Q: One tyrosine, on a strand of the single-stranded DNA-binding protein from Clostridia, meets two loops of this nanobody at once. How is the interface arranged around it?

Target: MNKVNIIGNVTKDLELKTSESGGTPYVQFIVALNEYIYGTKEKKAIFLETVAFGRQAEVLAAHLVKGSKIAIEGKLSTGSYINKNGVKSYSTKIIVEDFTFVDSKRAIS

Starting nanobody: DVQLVESGGGLVQPGGSLRLSCAASGRTISDYAMGWFRQAPGKEREFVVAITSDGSTADAVSLEGRFTISRDNAKNTVYLQINSLRPEDTAVYYCASSSDNDPWLLFFPEFYDYWGQGTLVTVSS

Backbone model:
Amino acid sequence: MNKVNIIGNVTKDLELKTSESGGTPYVQFIVALNEYIYGTKEKKAIFLETVAFGRQAEVLAAHLVKGSKIAIEGKLSTGSYINKNGVKSYSTKIIVEDFTFVDSKRAIS
Amino acid sequence: DVQLVESGGGLVQPGGSLRLSCAASGRTISDYAMGWFRQAPGKEREFVVAITSDGSTADAVSLEGRFTISRDNAKNTVYLQINSLRPEDTAVYYCASSSDNDPWLLFFPEFYDYWGQGTLVTVSS
Repeated sequence: MNKVNIIGNVTKDLELKTSESGGTPYVQFIVALNEYIYGTKEKKAIFLETVAFGRQAEVLAAHLVKGSKIAIEGKLSTGSYINKNGVKSYSTKIIVEDFTFVDSKRAIS
Repeated sequence: DVQLVESGGGLVQPGGSLRLSCAASGRTISDYAMGWFRQAPGKEREFVVAITSDGSTADAVSLEGRFTISRDNAKNTVYLQINSLRPEDTAVYYCASSSDNDPWLLFFPEFYDYWGQGTLVTVSS
């Protein structure tokens, strides 16, 4: 089983990206979560990289703005790549499978 | 029209090696991201390796470097070299192409616009 459920706030406005050949549109964005630090009354922010594809990406990009609260159901995906200079980098992202808008958009118009 | 045609699959012994080919038409592979995926019976399609237009490569961490992608731009063909074959490598292998070159998205099947028909690799003792 590979399932992730998060609720948090989008850190930036979203930019929908579409491939030139008319392929699947997508959006990448970061969701911020606040968790209590064990044994304190303080919270720390956790930032989770998230990607959505297709119709979900279109809906998310049209609705979400910086600070929007969203609930996401998805899965973790991990990978690495080696750039042309031989430097290896690792990435873990949440792939959106379903979502719910928690807040109404109220400040737009 | 973009077409991708995989070849080179077949029956191999454990520990062996195999090279798959993906001949492309309708798209100059040096301008696009090219990837290999595989699907074992009853499993979801799994990322194997990919290469961007600038030569950056990505591989699945779980495959421990046994899979290498390369390309021959003059033949417009992408290759998958599979070494130290194991029975769990038995799957249909698919070539894929994307018009975007974002190296952080190479491992998502949704990133790819065009897919080949697949070629079967069977590993048995």

A: The structures and binding changes here all come from computer predictions, with no laboratory measurement behind them. That tyrosine is target Y81, counting sequentially along each chain, with no antibody numbering scheme. The binder's CDR2 runs beside it, while CDR3 reaches across the strands to target Y26 and F53. Each mutant is built on the parent, the best design so far.

Q: What happens to binding when the binder carries A to Y at position 58?

A: It probably deteriorates. Binder A58, in CDR2, rests against target Y81, and the mutant has no reliable docked arrangement. A large ring may not fit there.

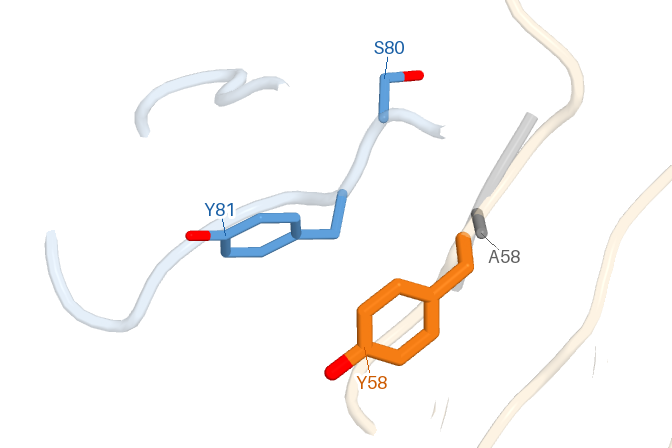
A to Y at position 58 is shown near target S80 and Y81, with the old side chain gray, the new one orange and target residues blue. These views use one predicted model apiece and draw its polar contacts as dashes; a bond that most other predictions lack is treated as absent in the text.

Q: What is the net effect of R to Q at position 27?

A: No net effect is predicted, so the parent stays. Neither side chain at this CDR1 position keeps a steady hold on the target.

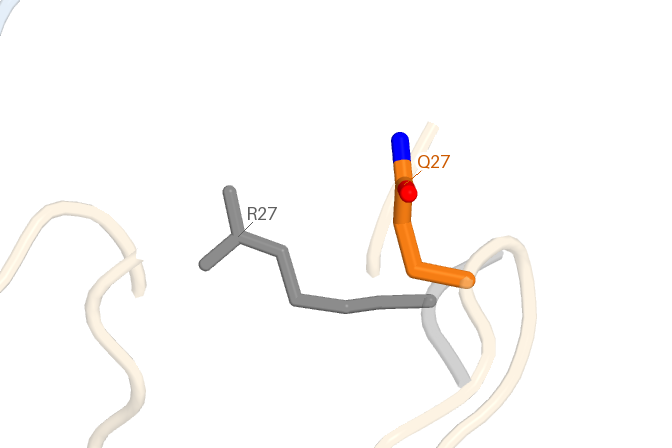
R to Q at position 27 is shown with the old binder overlaid on the new pose and no target residue near enough to draw.

Q: Does A to E at position 58 make the binder stick better?

A: No, predicted binding is worse, and the mutant's placement is uncertain. Both glutamate and tyrosine fare worse than alanine, suggesting that the spot beside target Y81 suits something small.

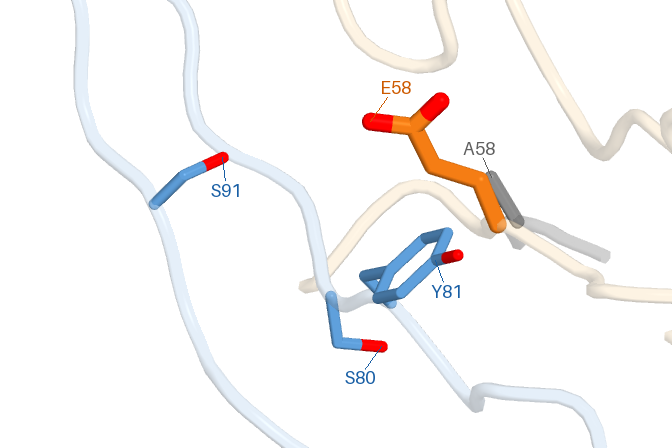
A to E at position 58 appears with target S80, Y81 and S91.

Q: Does F to K at position 108 favor binding or disfavor it?

A: Neither, by prediction, and it is not kept. In CDR3, F108 covers target V51, F53, S77 and I95, whereas lysine retains only F53. Other contacts rearrange, and a new backbone hydrogen bond from binder D59 to target S80 may help offset the loss.

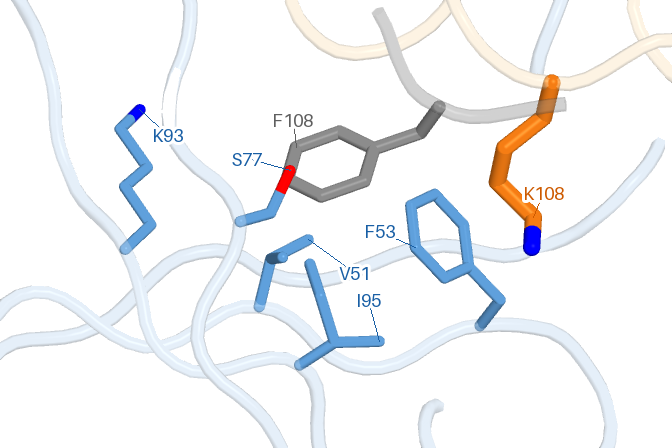
F to K at position 108 appears among target V51, F53, S77, K93 and I95.

Q: Where does the mutant with D to L at position 100 and F to M at position 108 land relative to the parent?

A: Below it in predicted binding. Leucine cannot make the side-chain hydrogen bond that D100, in CDR3, offers target Y26, and methionine replaces the ring beside target F53. With no dependable pose and two mutations together, the cause stays open.

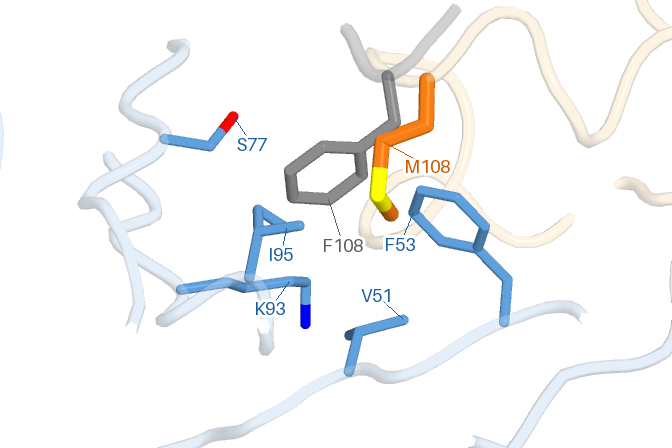
F to M at position 108 is shown with target V51, F53, S77, K93 and I95.

Q: What happens with D to N at position 54 plus T to V at position 57?

A: Binding probably weakens. In the parent's CDR2, D54 grazes target K84 and T57 pairs its backbone with target I82. The mutations remove a charge and a hydroxyl, but the mutant cannot be placed reliably, and either could be responsible.

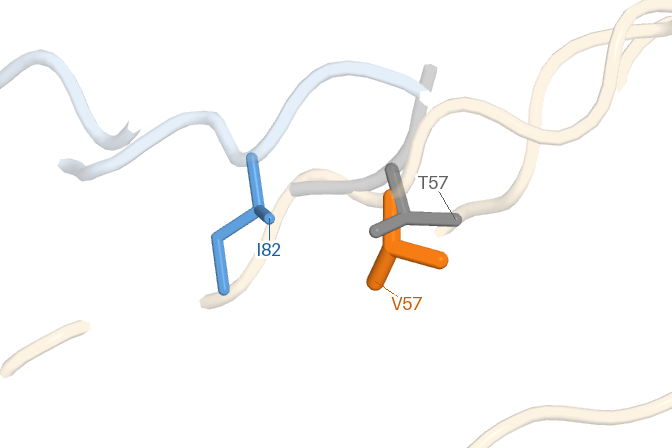
T to V at position 57 appears beside target I82.

Q: What is the net effect of F to M at position 111?

A: Essentially none is predicted, so the parent stands. In CDR3, F111 only brushes target Y26 and F53, while flexible methionine settles against both. Among other shifts, binder D102 loses its hydrogen bond to target Q28, so gains and losses may cancel.

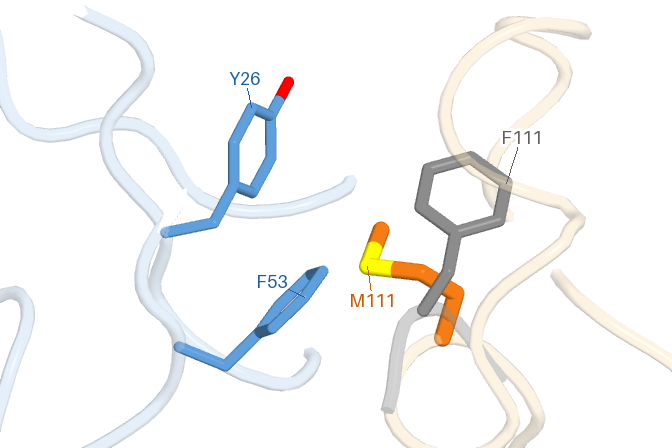
F to M at position 111 appears with target Y26 and F53.

Q: Does S to Y at position 56 help the binder stick?

A: No, binding is expected to worsen. In CDR2, S56 lies against target N83 and hydrogen bonds to the backbone of target K84. The mutant has no trustworthy pose, perhaps because tyrosine is too bulky for such a close approach.

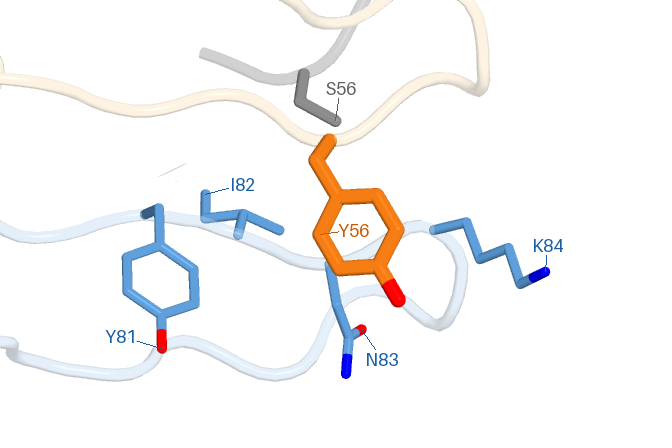
S to Y at position 56 is shown beside target Y81, I82, N83 and K84.

Q: Does Y to T at position 114 favor binding or disfavor it?

A: Neither, the prediction suggests, so the starting design remains the parent. Y114, at the end of CDR3, touches target S21, and the shorter threonine loses that contact. Other contacts come and go, so this one appears dispensable.

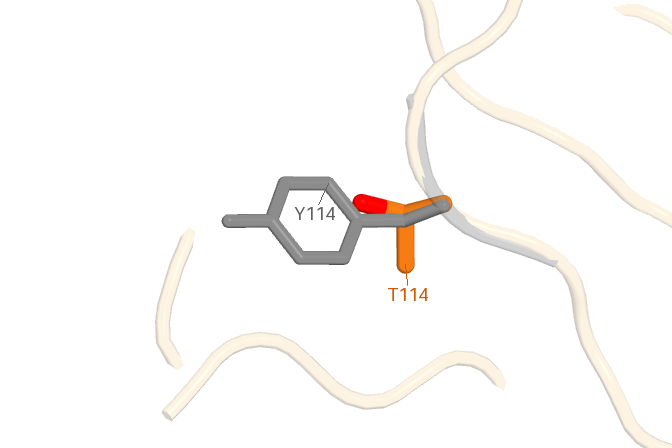
Y to T at position 114 is shown with the old binder overlaid on the new pose and no target residue within drawing range.

Q: Where does D to Y at position 100, together with L to K at position 105, land?

A: Above the parent in predicted binding, and both CDR3 mutations carry forward. Position 100 trades its hydrogen bond to target Y26 for packing against target S19 and E20 and a hydrogen bond to the E20 backbone. Binder L105 lies on target Y26 and Q28, whereas lysine only skims Y26. The pose also shifts, pairing binder D59 with the backbone of target S80. Neither mutation can be credited alone.

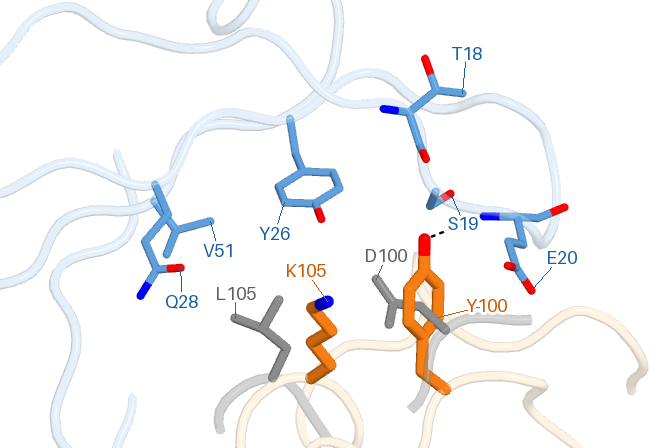
D to Y at position 100 and L to K at position 105 appear with target S19, E20, Y26 and Q28.

Q: What happens when this new parent carries S to G at position 56?

A: Binding probably improves, and this mutant becomes the parent. Glycine gives up serine's hydrogen bond and only lightly touches target Y81 through K84. However, binder T52 now packs against and hydrogen bonds to target Y81, and binder D54 meets target K84. Removing the side chain may let CDR2 settle more comfortably along the strand.

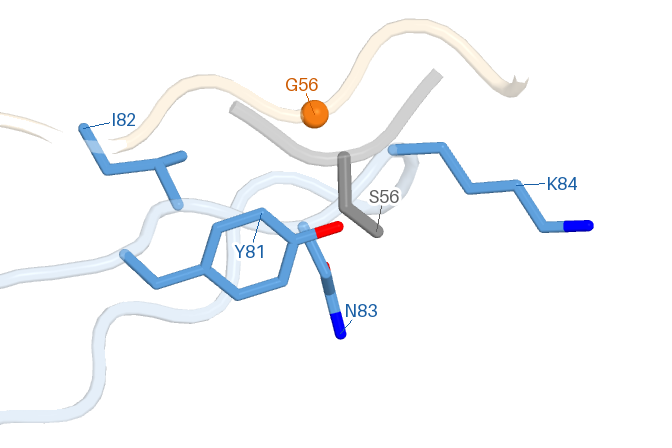
S to G at position 56 appears beside target Y81, I82, N83 and K84.

Q: What is the net effect of Y to A at position 100?

A: A predicted net gain, so alanine is carried forward. Tyrosine's packing and hydrogen bond at target E20 dwindle to a faint touch. Meanwhile binder W104, in CDR3, leaves target Y81, S89 and Y90 for Y26, Q28 and K93. The benefit may come from that rearrangement more than from alanine's own contact.

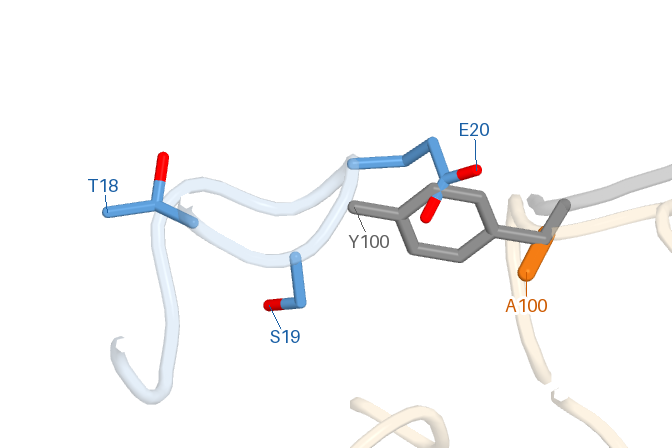
Y to A at position 100 is shown with target T18, S19 and E20.

Q: Does G to P at position 56 with F to I at position 107 make it stick better?

A: No, computed binding is worse. Proline presses on target N83 and K84, which glycine only grazes, and CDR3 position 107 moves from target G79 and S80 to Y81. Binder T52 loses its packing on target Y81, and binder F108 loses target V51 and K93. These losses may outweigh the gains, though the two mutations cannot be separated.

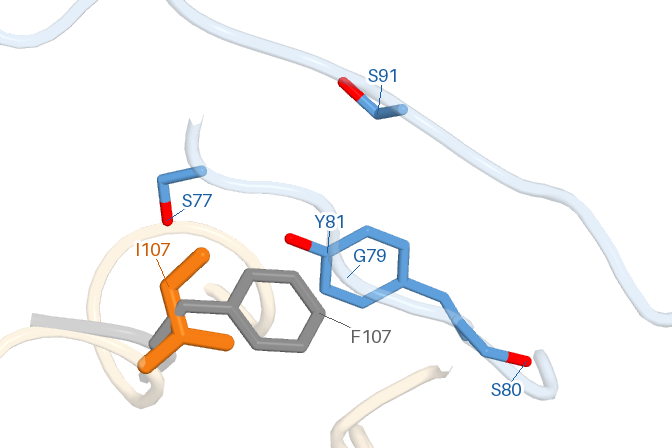
F to I at position 107 appears with target G79, S80 and Y81.

Q: Does W to F at position 104 favor binding or disfavor it?

A: It is predicted to disfavor it. Tryptophan lies against target Y26, Q28 and K93, while phenylalanine sits by target Y81, S89, Y90 and S91. The larger indole, with its polar NH, may better suit that mix of aromatic and polar side chains.

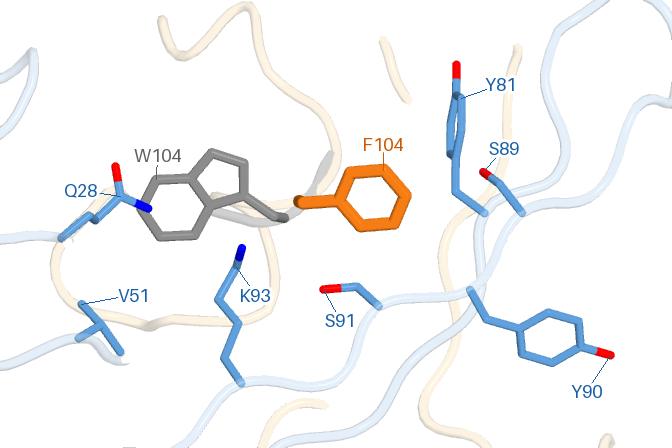
W to F at position 104 is shown among target Q28, Y81, S89, Y90, S91 and K93.

Q: Where does T to D at position 57 land?

A: Below the parent, as modelled. The backbone hydrogen bond to target I82 survives, so the contacts do not explain the drop. One possibility is that aspartate is less suited than threonine to a strand-like backbone.

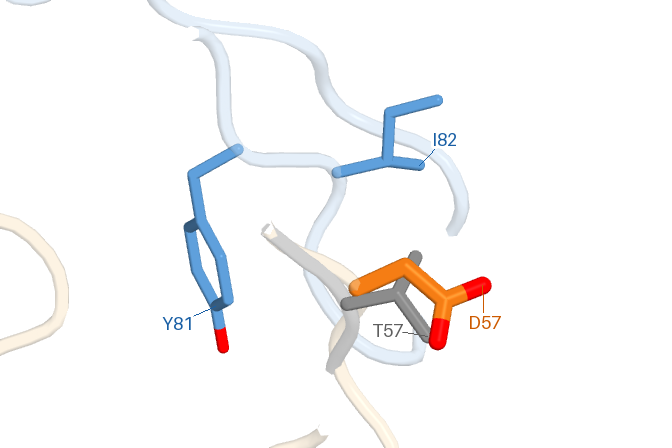
T to D at position 57 appears beside target Y81 and I82.

Q: What happens with S to Y at position 99 and A to H at position 100?

A: Binding probably deteriorates. Both original CDR3 residues lightly touch target E20. Tyrosine finds no stable partner, while histidine hydrogen bonds to the backbone of target S19. Binder K105 loses the salt bridge it makes to E20 in the parent, and binder D113 comes near that same negative charge, so electrostatics may explain the pair's cost.

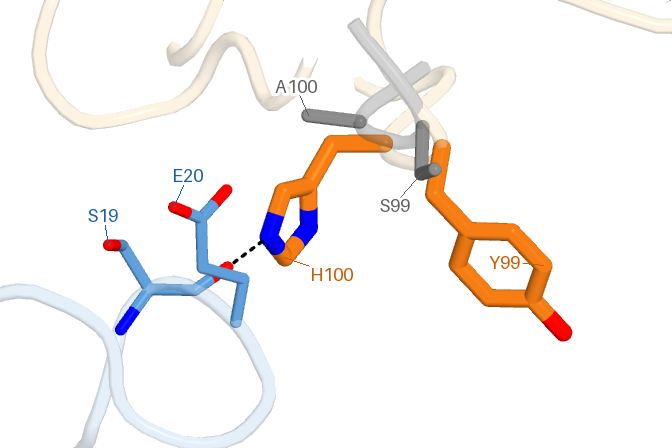
S to Y at position 99 and A to H at position 100 appear with target S19 and E20.

Q: What is the net effect of T to I at position 57 plus F to G at position 107?

A: A net loss in predicted binding. Isoleucine keeps the backbone bond to target I82, but glycine abandons the ring's contact with target G79 and S80. Binder F108 also loses target V51 and K93. Lost packing is a plausible cause, though isoleucine may contribute.

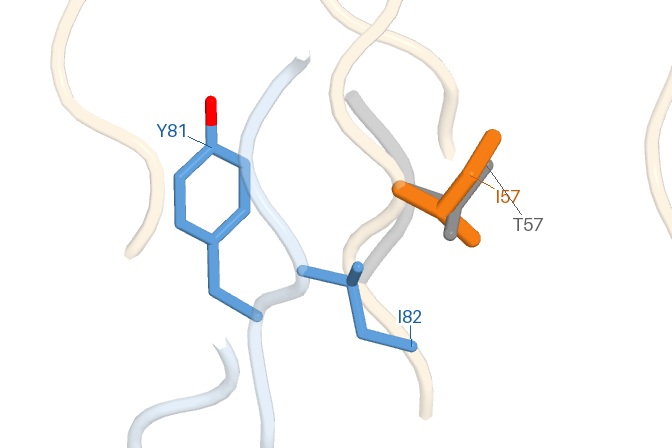
T to I at position 57 is shown beside target Y81 and I82.

Q: Does G to H at position 56 make the binder stick better?

A: No, predicted binding is far worse. Of glycine's light contacts, histidine keeps only target I82 and N83. Packing also disappears between binder T52 and target Y81, and between binder W104 and target Y26. As with tyrosine, bulk here may keep CDR2 from seating.

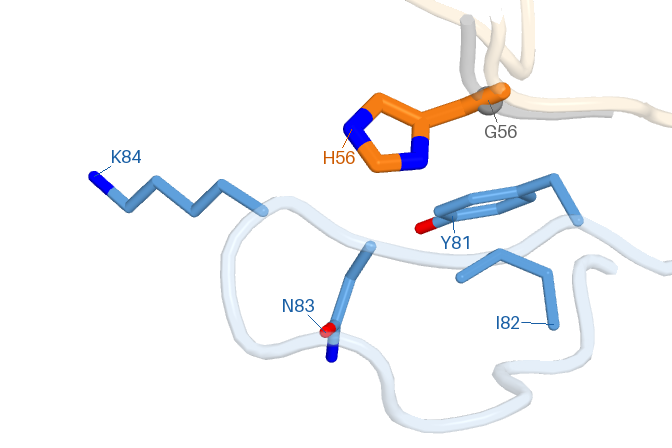
G to H at position 56 appears with target Y81, I82, N83 and K84.

Q: Which design comes out best overall?

A: The one with S to G at position 56, D to A at position 100 and L to K at position 105. Its predicted binding is far better than the starting design's, and its interface is modelled with confidence.

Final nanobody: DVQLVESGGGLVQPGGSLRLSCAASGRTISDYAMGWFRQAPGKEREFVVAITSDGGTADAVSLEGRFTISRDNAKNTVYLQINSLRPEDTAVYYCASSSANDPWKLFFPEFYDYWGQGTLVTVSS

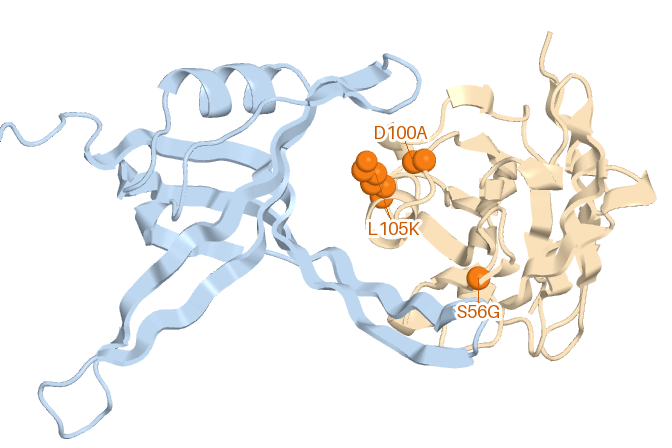
The whole final complex shows the target in pale blue and the binder in pale orange, with side chains that differ from the start as orange spheres.

Q: So what does this target want from a binder?

A: The predictions favor a CDR2 lying close along the target strand, with binder T57 and D59 making backbone hydrogen bonds to target I82 and S80, and binder T52 against target Y81. That stretch seems to need small residues, glycine at 56 and alanine at 58, with threonine between them.

In CDR3, they favor tryptophan at 104 against target Y26, Q28 and K93, and a small alanine at 100. Binder K105 offers a positive charge to target E20, and binder F107 lays a ring over target G79 and S80, although neither position is ever changed alone. Binder F108 and F111 cover the hydrophobic patch around target F53, yet lysine at 108 or methionine at 111 is tolerated in the starting design.

The predictions argue against bulky rings at 56, tyrosine or glutamate at 58, aspartate at 57 and a smaller ring at 104. More tentatively, they disfavor giving up the ring at 107 or the salt bridge to target E20.